Substitutions in a nanobody directed at a DUF4288 domain-containing protein

The target was a DUF4288 domain-containing protein from Pseudomonadota: MTWFAAHIIIGMKPQNATGQPISVYENVILIEAPSSHEAHSAATKIGQAQAELDDNLTIDGIPAKRIFAGIRKIISISNPYPLNQDEDQPISGTEITYSEFEVENDQALYQLASGEEIYINYIE

The starting binder was a nanobody (VHH) of 119 residues: EVQLQESGGGLVQAGGSLRLSCAASGRTSSIHIMGWFRQAPGKEREFVAEILSSDGTTYYADSVKGRFTISRDNAKNTVYLQMNSLKPEDTAVYYCAAIVAYSTGFDYWGQGTQVTVSS

Structure prediction before any mutation:
Amino acid sequence: MTWFAAHIIIGMKPQNATGQPISVYENVILIEAPSSHEAHSAATKIGQAQAELDDNLTIDGIPAKRIFAGIRKIISISNPYPLNQDEDQPISGTEITYSEFEVENDQALYQLASGEEIYINYIE
Amino acid sequence: EVQLQESGGGLVQAGGSLRLSCAASGRTSSIHIMGWFRQAPGKEREFVAEILSSDGTTYYADSVKGRFTISRDNAKNTVYLQMNSLKPEDTAVYYCAAIVAYSTGFDYWGQGTQVTVSS
């Protein structure tokens, strides 16, 4: 059995808005599975279920819906030594996953880290 | 819109080796998993091996562990299946397959390449 992290992409779309930006959530879920393709299948079912939640979602008072857009990334975890890298249960210090971005310069790097609103190139 | 093309099949004597290749084209950035399946005459298609695109982690069917190795070229969208210590029961059509971001399973398949192992 191996531990994976799956990046589930959920969009939040107002039902009658045209040309509006779509709010996107990247939900990261841990999955234990015997193989990567079984983990991918399980992650897909979770994402589909998240989009099917029957609630009264609104954005600025407008009815909205959740859209399961897909699995952006699936990766096995990285446990610290002396644990098995990805077969032992995660602990404090386990790298569950990562995201790679590109920014323009040093100032943008520190703005990102401080939580300021910037543009990034989302690599993976 | 992912296309997969296998190559490298052929006839080989038992105990021999063969390397299969699978080249992916099209929207390859969406590929999360590439793998190999095989189908012998009168049998159902069975899983052989797979490799995770993000970190290169591999998985094998029990029947091929220790004899087959899946790998990929980091600079290309190509995966390989190195088949060593071949047995007559490895005779089959071998298919390359892929799982992409939106799929629940292997949705993209190559045309297959014949591997025949003579005794």

The site on the target combined a helix, bearing Ser36, His37, His40 and Thr44, with strand residues Phe4 and Ala69 through Ser76. The binder reached it with its three variable loops, CDR1, CDR2 and CDR3. Residues are numbered sequentially along each chain, not by an antibody scheme. All structures and effects on binding were computed rather than measured, and are best read as plausible guesses. Each mutant was made from, and compared with, the best binder up to that point, called the working design.

Mutant 1. With proline in place of Ser54, the binder's predicted affinity for the target decreased sharply. This CDR2 serine had hydrogen-bonded to the backbone of target Ile74 and rested against Ile75, whereas the mutant could not be placed reliably on the target. Proline has neither a hydroxyl nor a backbone NH to donate, and its ring restricts the backbone, so it may have both removed the bond and distorted the loop.

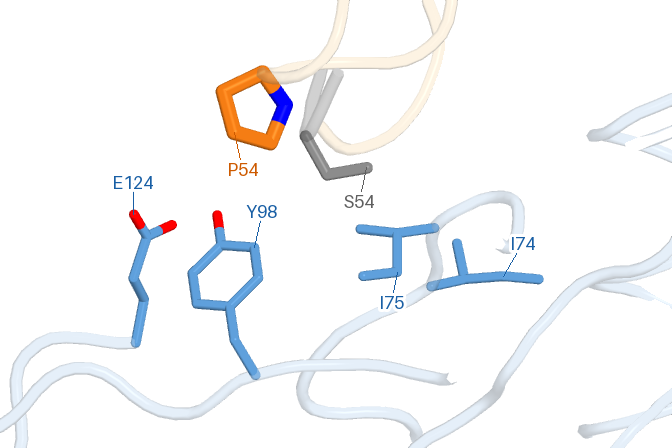
Proline (orange) in place of binder Ser54 (gray), with target Ile74, Ile75, Tyr98 and Glu124 in blue. Here and below, any dashes link polar atoms that lie close in one sampled model; a bond that most other predictions lack is treated as absent in the text.

Mutant 2. In this binder, isoleucine in place of Asp55 greatly reduced predicted binding. The aspartate, also in CDR2, had touched target Ile75 and hydrogen-bonded to both the backbone and the side chain of Ser76. No trustworthy complex emerged with isoleucine. A hydrocarbon side chain might seem a good neighbour for target Ile75, but it cannot accept hydrogen bonds and probably left Ser76 short of a polar partner.

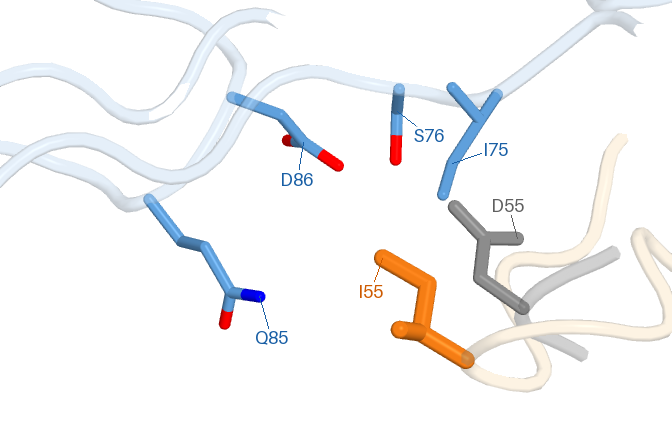
Isoleucine in place of binder Asp55, with target Ile75, Ser76, Gln85 and Asp86.

Mutant 3. The binder was given histidine in place of Ile99, and what followed was a severe impairment of modelled binding. From CDR3, the isoleucine had lain against His37 and His40 of the target helix. The mutant's position was too uncertain for its contacts to be read. Histidine rings offer flat faces to an aliphatic side chain, and another polar ring was presumably a poorer fit between them.

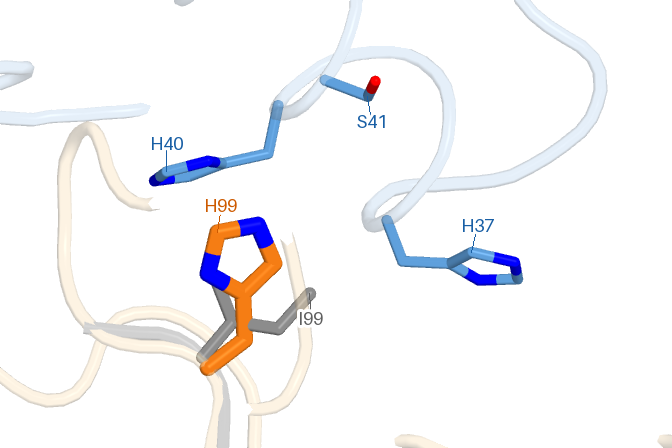
Histidine in place of binder Ile99, overlaid on the working design's pose, with target His37, His40 and Ser41.

Mutant 4. With the working design as the baseline, serine in place of Glu50 lowered predicted affinity by a wide margin. This CDR2 glutamate had hydrogen-bonded to the backbones and side chains of target Ser36 and His37, and the mutant found no convincing way to dock. A carboxylate suits the start of a helix, where backbone NH groups lie exposed. Serine, uncharged and much shorter, probably could not reach them.

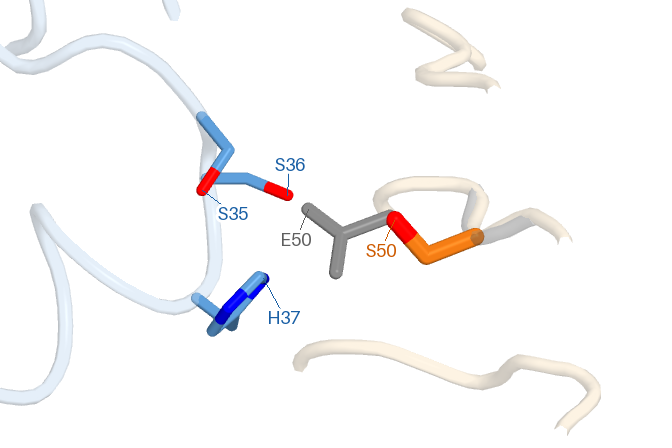
Serine in place of binder Glu50, overlaid on the working design's pose, with target Ser35, Ser36 and His37.

Mutant 5. With valine in place of Ile33, computed affinity fell steeply. The CDR1 isoleucine had sat against target Ser36 and His37, but with valine the arrangement of the complex became doubtful. Valine is similarly branched and hydrophobic and is only one carbon smaller. That suggested a closely fitted contact, although the old contacts alone did not explain so large a loss.

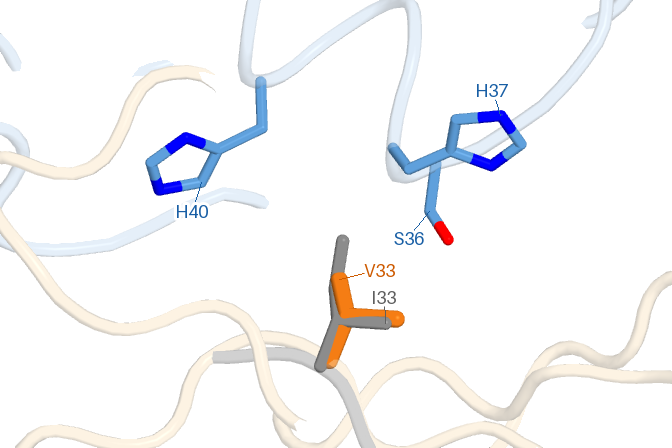
Valine in place of binder Ile33, with target Ser36, His37 and His40.

Mutant 6. Phenylalanine in place of Leu52 strongly reduced this nanobody's predicted binding. The CDR2 leucine had bridged the two parts of the site, touching target Ser36 on the helix and Phe4, Ile74 and Ile75 on the strands. No dependable binding mode was found for the mutant. Both residues are hydrophobic, so the likelier problem was shape, with a broad, rigid ring in a space that suited a compact branch.

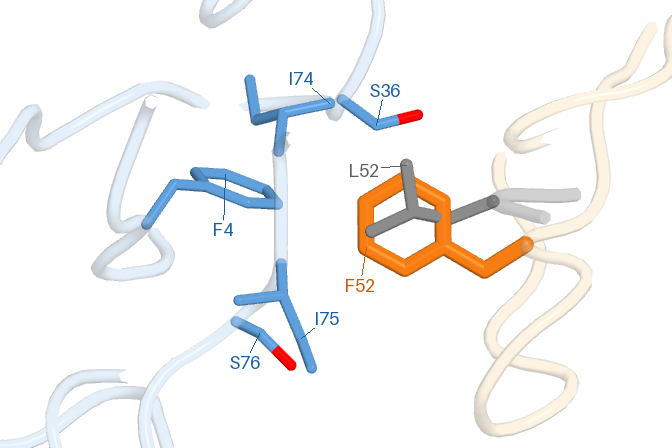
Phenylalanine in place of binder Leu52, with target Phe4, Ser36, Ile74, Ile75 and Ser76.

Mutant 7. The binder received tyrosine in place of His32, and predicted binding was badly impaired. This CDR1 histidine had nestled among target His40, Ile71, Arg72 and Ile74, hydrogen-bonding to His40 and to the backbones of Ile71 and Arg72. Where the tyrosine sat could not be established. It may simply have been too long for this space between helix and strand.

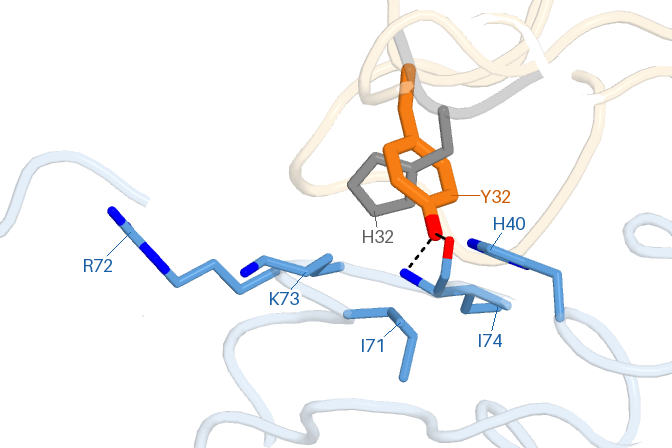
Tyrosine in place of binder His32, with target His40 and Ile71 through Ile74.

Mutant 8. Relative to the working design, histidine in place of Tyr59 raised predicted affinity. The CDR2 tyrosine had contacted target Phe4, Ser35 and Ser36, while the histidine touched only Ser35. Elsewhere, binder Phe47, a framework residue, came against target His37. Binder Glu50 traded its hydrogen bond to the side chain of target Ser36 for a packing contact, and binder His32 lost its hydrogen bond to target His40. The smaller ring may have let the binder settle differently against the helix, but these mixed changes gave no clear explanation. The substitution was carried forward in the new working design.

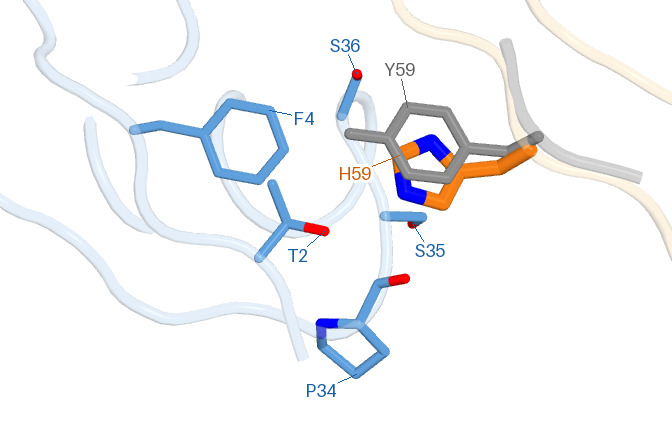
Histidine in place of binder Tyr59, with target Thr2, Phe4, Pro34, Ser35 and Ser36.

Mutant 9. The expected affinity of the mutant with threonine in place of Leu52 decreased greatly. Leucine had still been lodged among target Phe4, Ser36, Ile74 and Ile75, and the mutant gave no credible complex. Shorter and more polar, threonine probably underfilled this largely hydrophobic patch. Together with the phenylalanine result, this pointed to a need for a nonpolar side chain of about leucine's size.

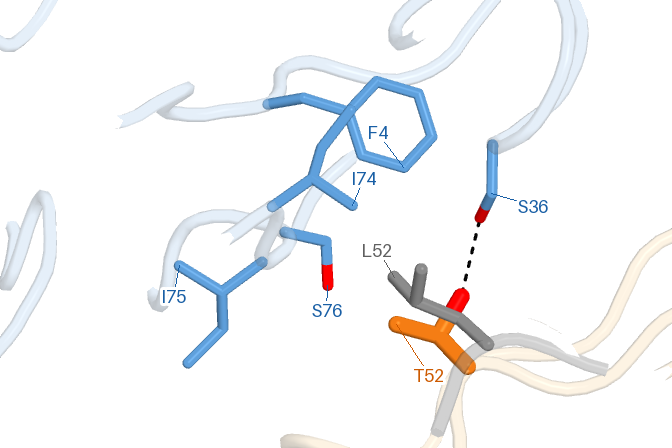
Threonine in place of binder Leu52, with target Phe4, Ser36, Ile74, Ile75 and Ser76.

Mutant 10. In this binder, lysine in place of Ile33 cut modelled binding drastically. The isoleucine had fitted against target Ser36 and His37, whereas the lysine mutant had no well-defined place on the target. A long, charged chain is a poor stand-in for a compact hydrophobic one, and shielding its amino group from water would probably have been costly.

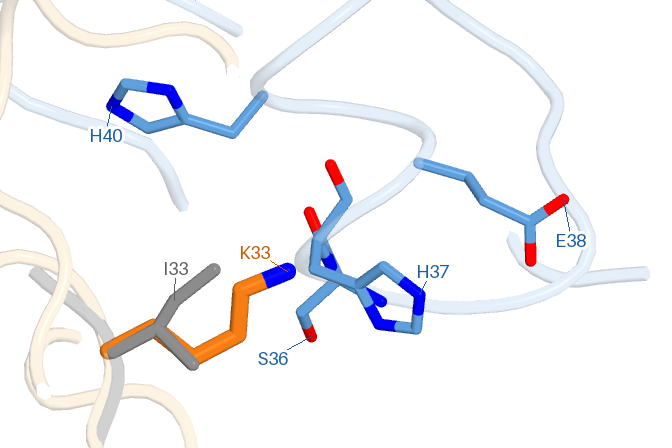
Lysine in place of binder Ile33, overlaid on the working design's pose, with target Ser36, His37, Glu38 and His40.

Mutant 11. The binder was changed to carry arginine in place of Ala101, and the predicted result was a large loss of binding. This CDR3 alanine had formed a backbone-to-backbone hydrogen bond with target Ile71. The mutant's contacts could not be assigned with confidence. Arginine has the same backbone groups, but such a bond needs the chains to lie close, and its bulk may have prevented that. Repulsion from target Arg72 and Lys73 could also have contributed.

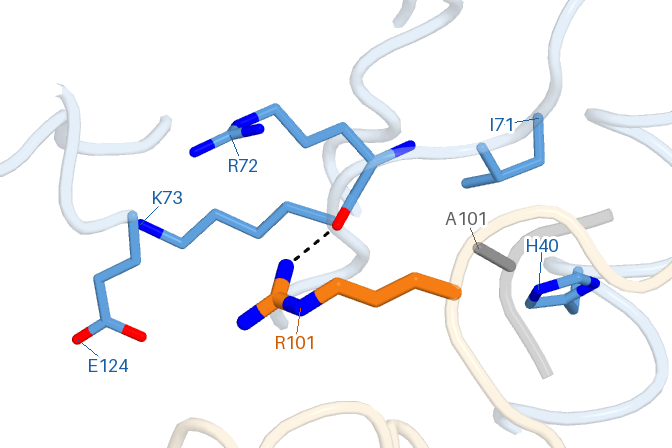
Arginine in place of binder Ala101, with target His40, Ile71, Arg72, Lys73 and Glu124.

Mutant 12. Compared with the working design, isoleucine in place of His32 raised computed affinity. The histidine had touched target His40 and Ile71 through Ile74, and had hydrogen-bonded to the backbones of Ile71 and Arg72. Isoleucine kept only the packing against target Ile71 and Ile74, while binder Ser54 gained a contact with target Lys73. The histidine's hydrogen bonds were evidently dispensable, perhaps because they barely repaid the cost of taking a polar ring out of water. A compact hydrocarbon may have matched the two target isoleucines better, without tyrosine's bulk. Ile32 joined His59 in the working design.

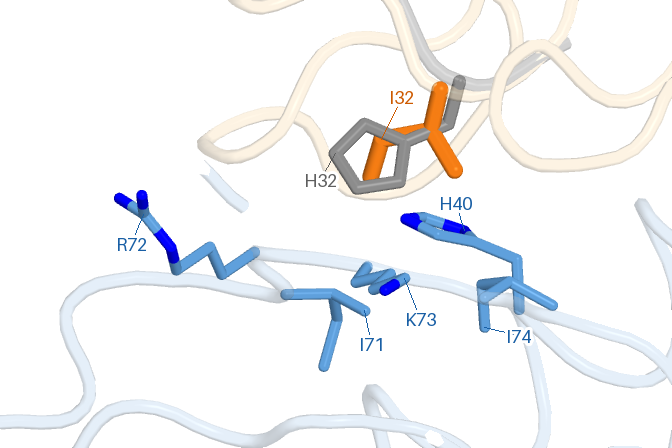
Isoleucine in place of binder His32, with target His40 and Ile71 through Ile74.

Mutant 13. With alanine in place of Thr104, predicted affinity was roughly maintained. The CDR3 threonine had leaned on target Thr44, whereas alanine only grazed His40 and Thr44. That packing apparently contributed little, a reminder that a residue can touch the target without holding the complex together. The working design kept Thr104.

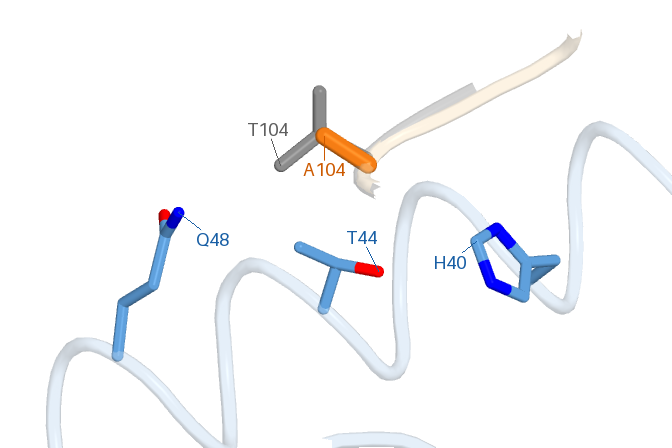
Alanine in place of binder Thr104, with target His40, Thr44 and Gln48.

Mutant 14. Threonine in place of Ile99 reduced predicted binding severely. Isoleucine had spanned target His37 and His40, but threonine reached only His40. Binder Glu50 regained its hydrogen bond to the side chain of target Ser36, which did not make up the loss. With histidine also having fared poorly here, the position seemed to need a nonpolar side chain long enough to meet both rings.

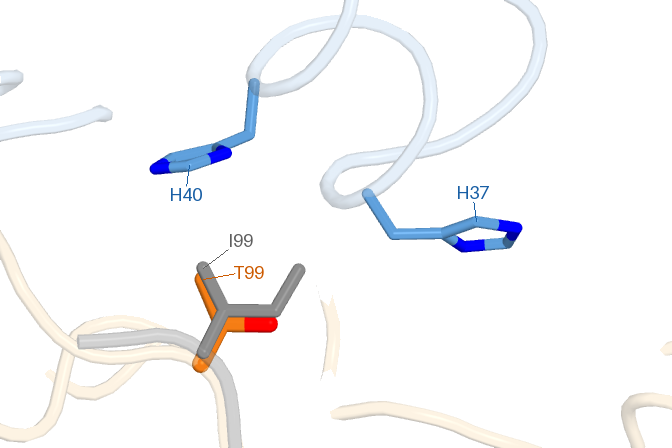
Threonine in place of binder Ile99, with target His37 and His40.

Mutant 15. The binder took serine in place of Asp55, and modelled binding was impaired. Serine kept a hydrogen bond to the side chain of target Ser76 but lost the bond to its backbone and the contact with Ile75. Binder Ser54 also parted from target Lys73. Preserving part of the polar interaction may explain why serine cost less than isoleucine had, although the two were tried in different working designs. Asp55 stayed.

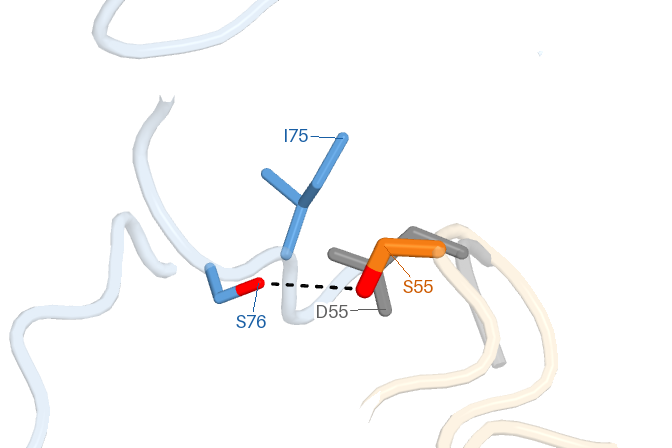
Serine in place of binder Asp55, with target Ile75 and Ser76.

Mutant 16. Against the working design, tyrosine in place of Ile33 lowered expected affinity a great deal. Isoleucine had rested on target Ser36 and His37, and no reliable structure of the complex was obtained with tyrosine. The large ring probably crowded the helix. Smaller, charged and aromatic replacements had all fared badly here, consistent with a narrow requirement for size and shape.

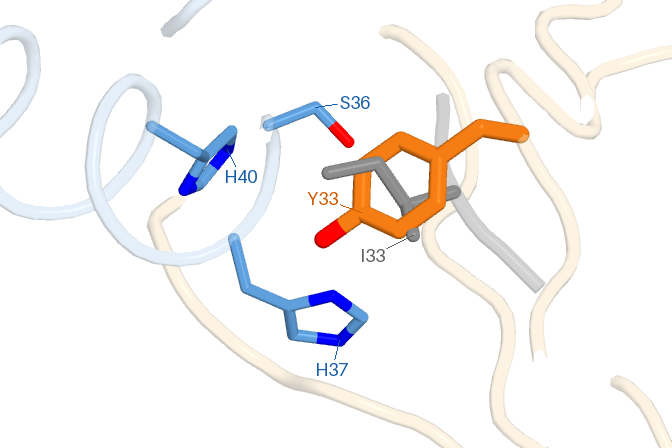
Tyrosine in place of binder Ile33, with target Ser36, His37 and His40.

The best design overall was mutant 12, carrying isoleucine in place of His32 and histidine in place of Tyr59: EVQLQESGGGLVQAGGSLRLSCAASGRTSSIIIMGWFRQAPGKEREFVAEILSSDGTTHYADSVKGRFTISRDNAKNTVYLQMNSLKPEDTAVYYCAAIVAYSTGFDYWGQGTQVTVSS

It was predicted to bind far better than the starting design, and its interface was modelled with moderate confidence. In the final model, binder His59 touched target Phe4 as well as Ser35 and hydrogen-bonded to Thr2. This differed from its contacts in mutant 8, so such fine details deserve caution.

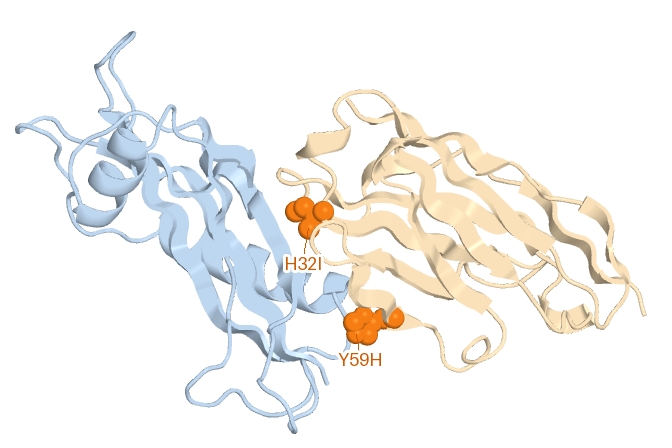
The whole final complex, with the target in pale blue, the binder in pale orange and the side chains of binder Ile32 and His59 as orange spheres.

For this target, the predictions favored a core of medium-sized aliphatic side chains on the binder: Ile32 against target Ile71 and Ile74, Ile33 against Ser36 and His37, Leu52 between the helix and strands, and Ile99 across His37 and His40. Around that core they favored polar groups able to reach the target's backbone, namely the carboxylates of binder Glu50 at the start of the helix and Asp55 at target Ser76, along with binder Ser54 at target Ile74. They preferred histidine to tyrosine at binder position 59 and a small alanine to arginine at 101, while position 104 accepted either threonine or alanine. They argued against proline at 54, against giving up either carboxylate, and against putting aromatic, charged or shorter side chains into the aliphatic core.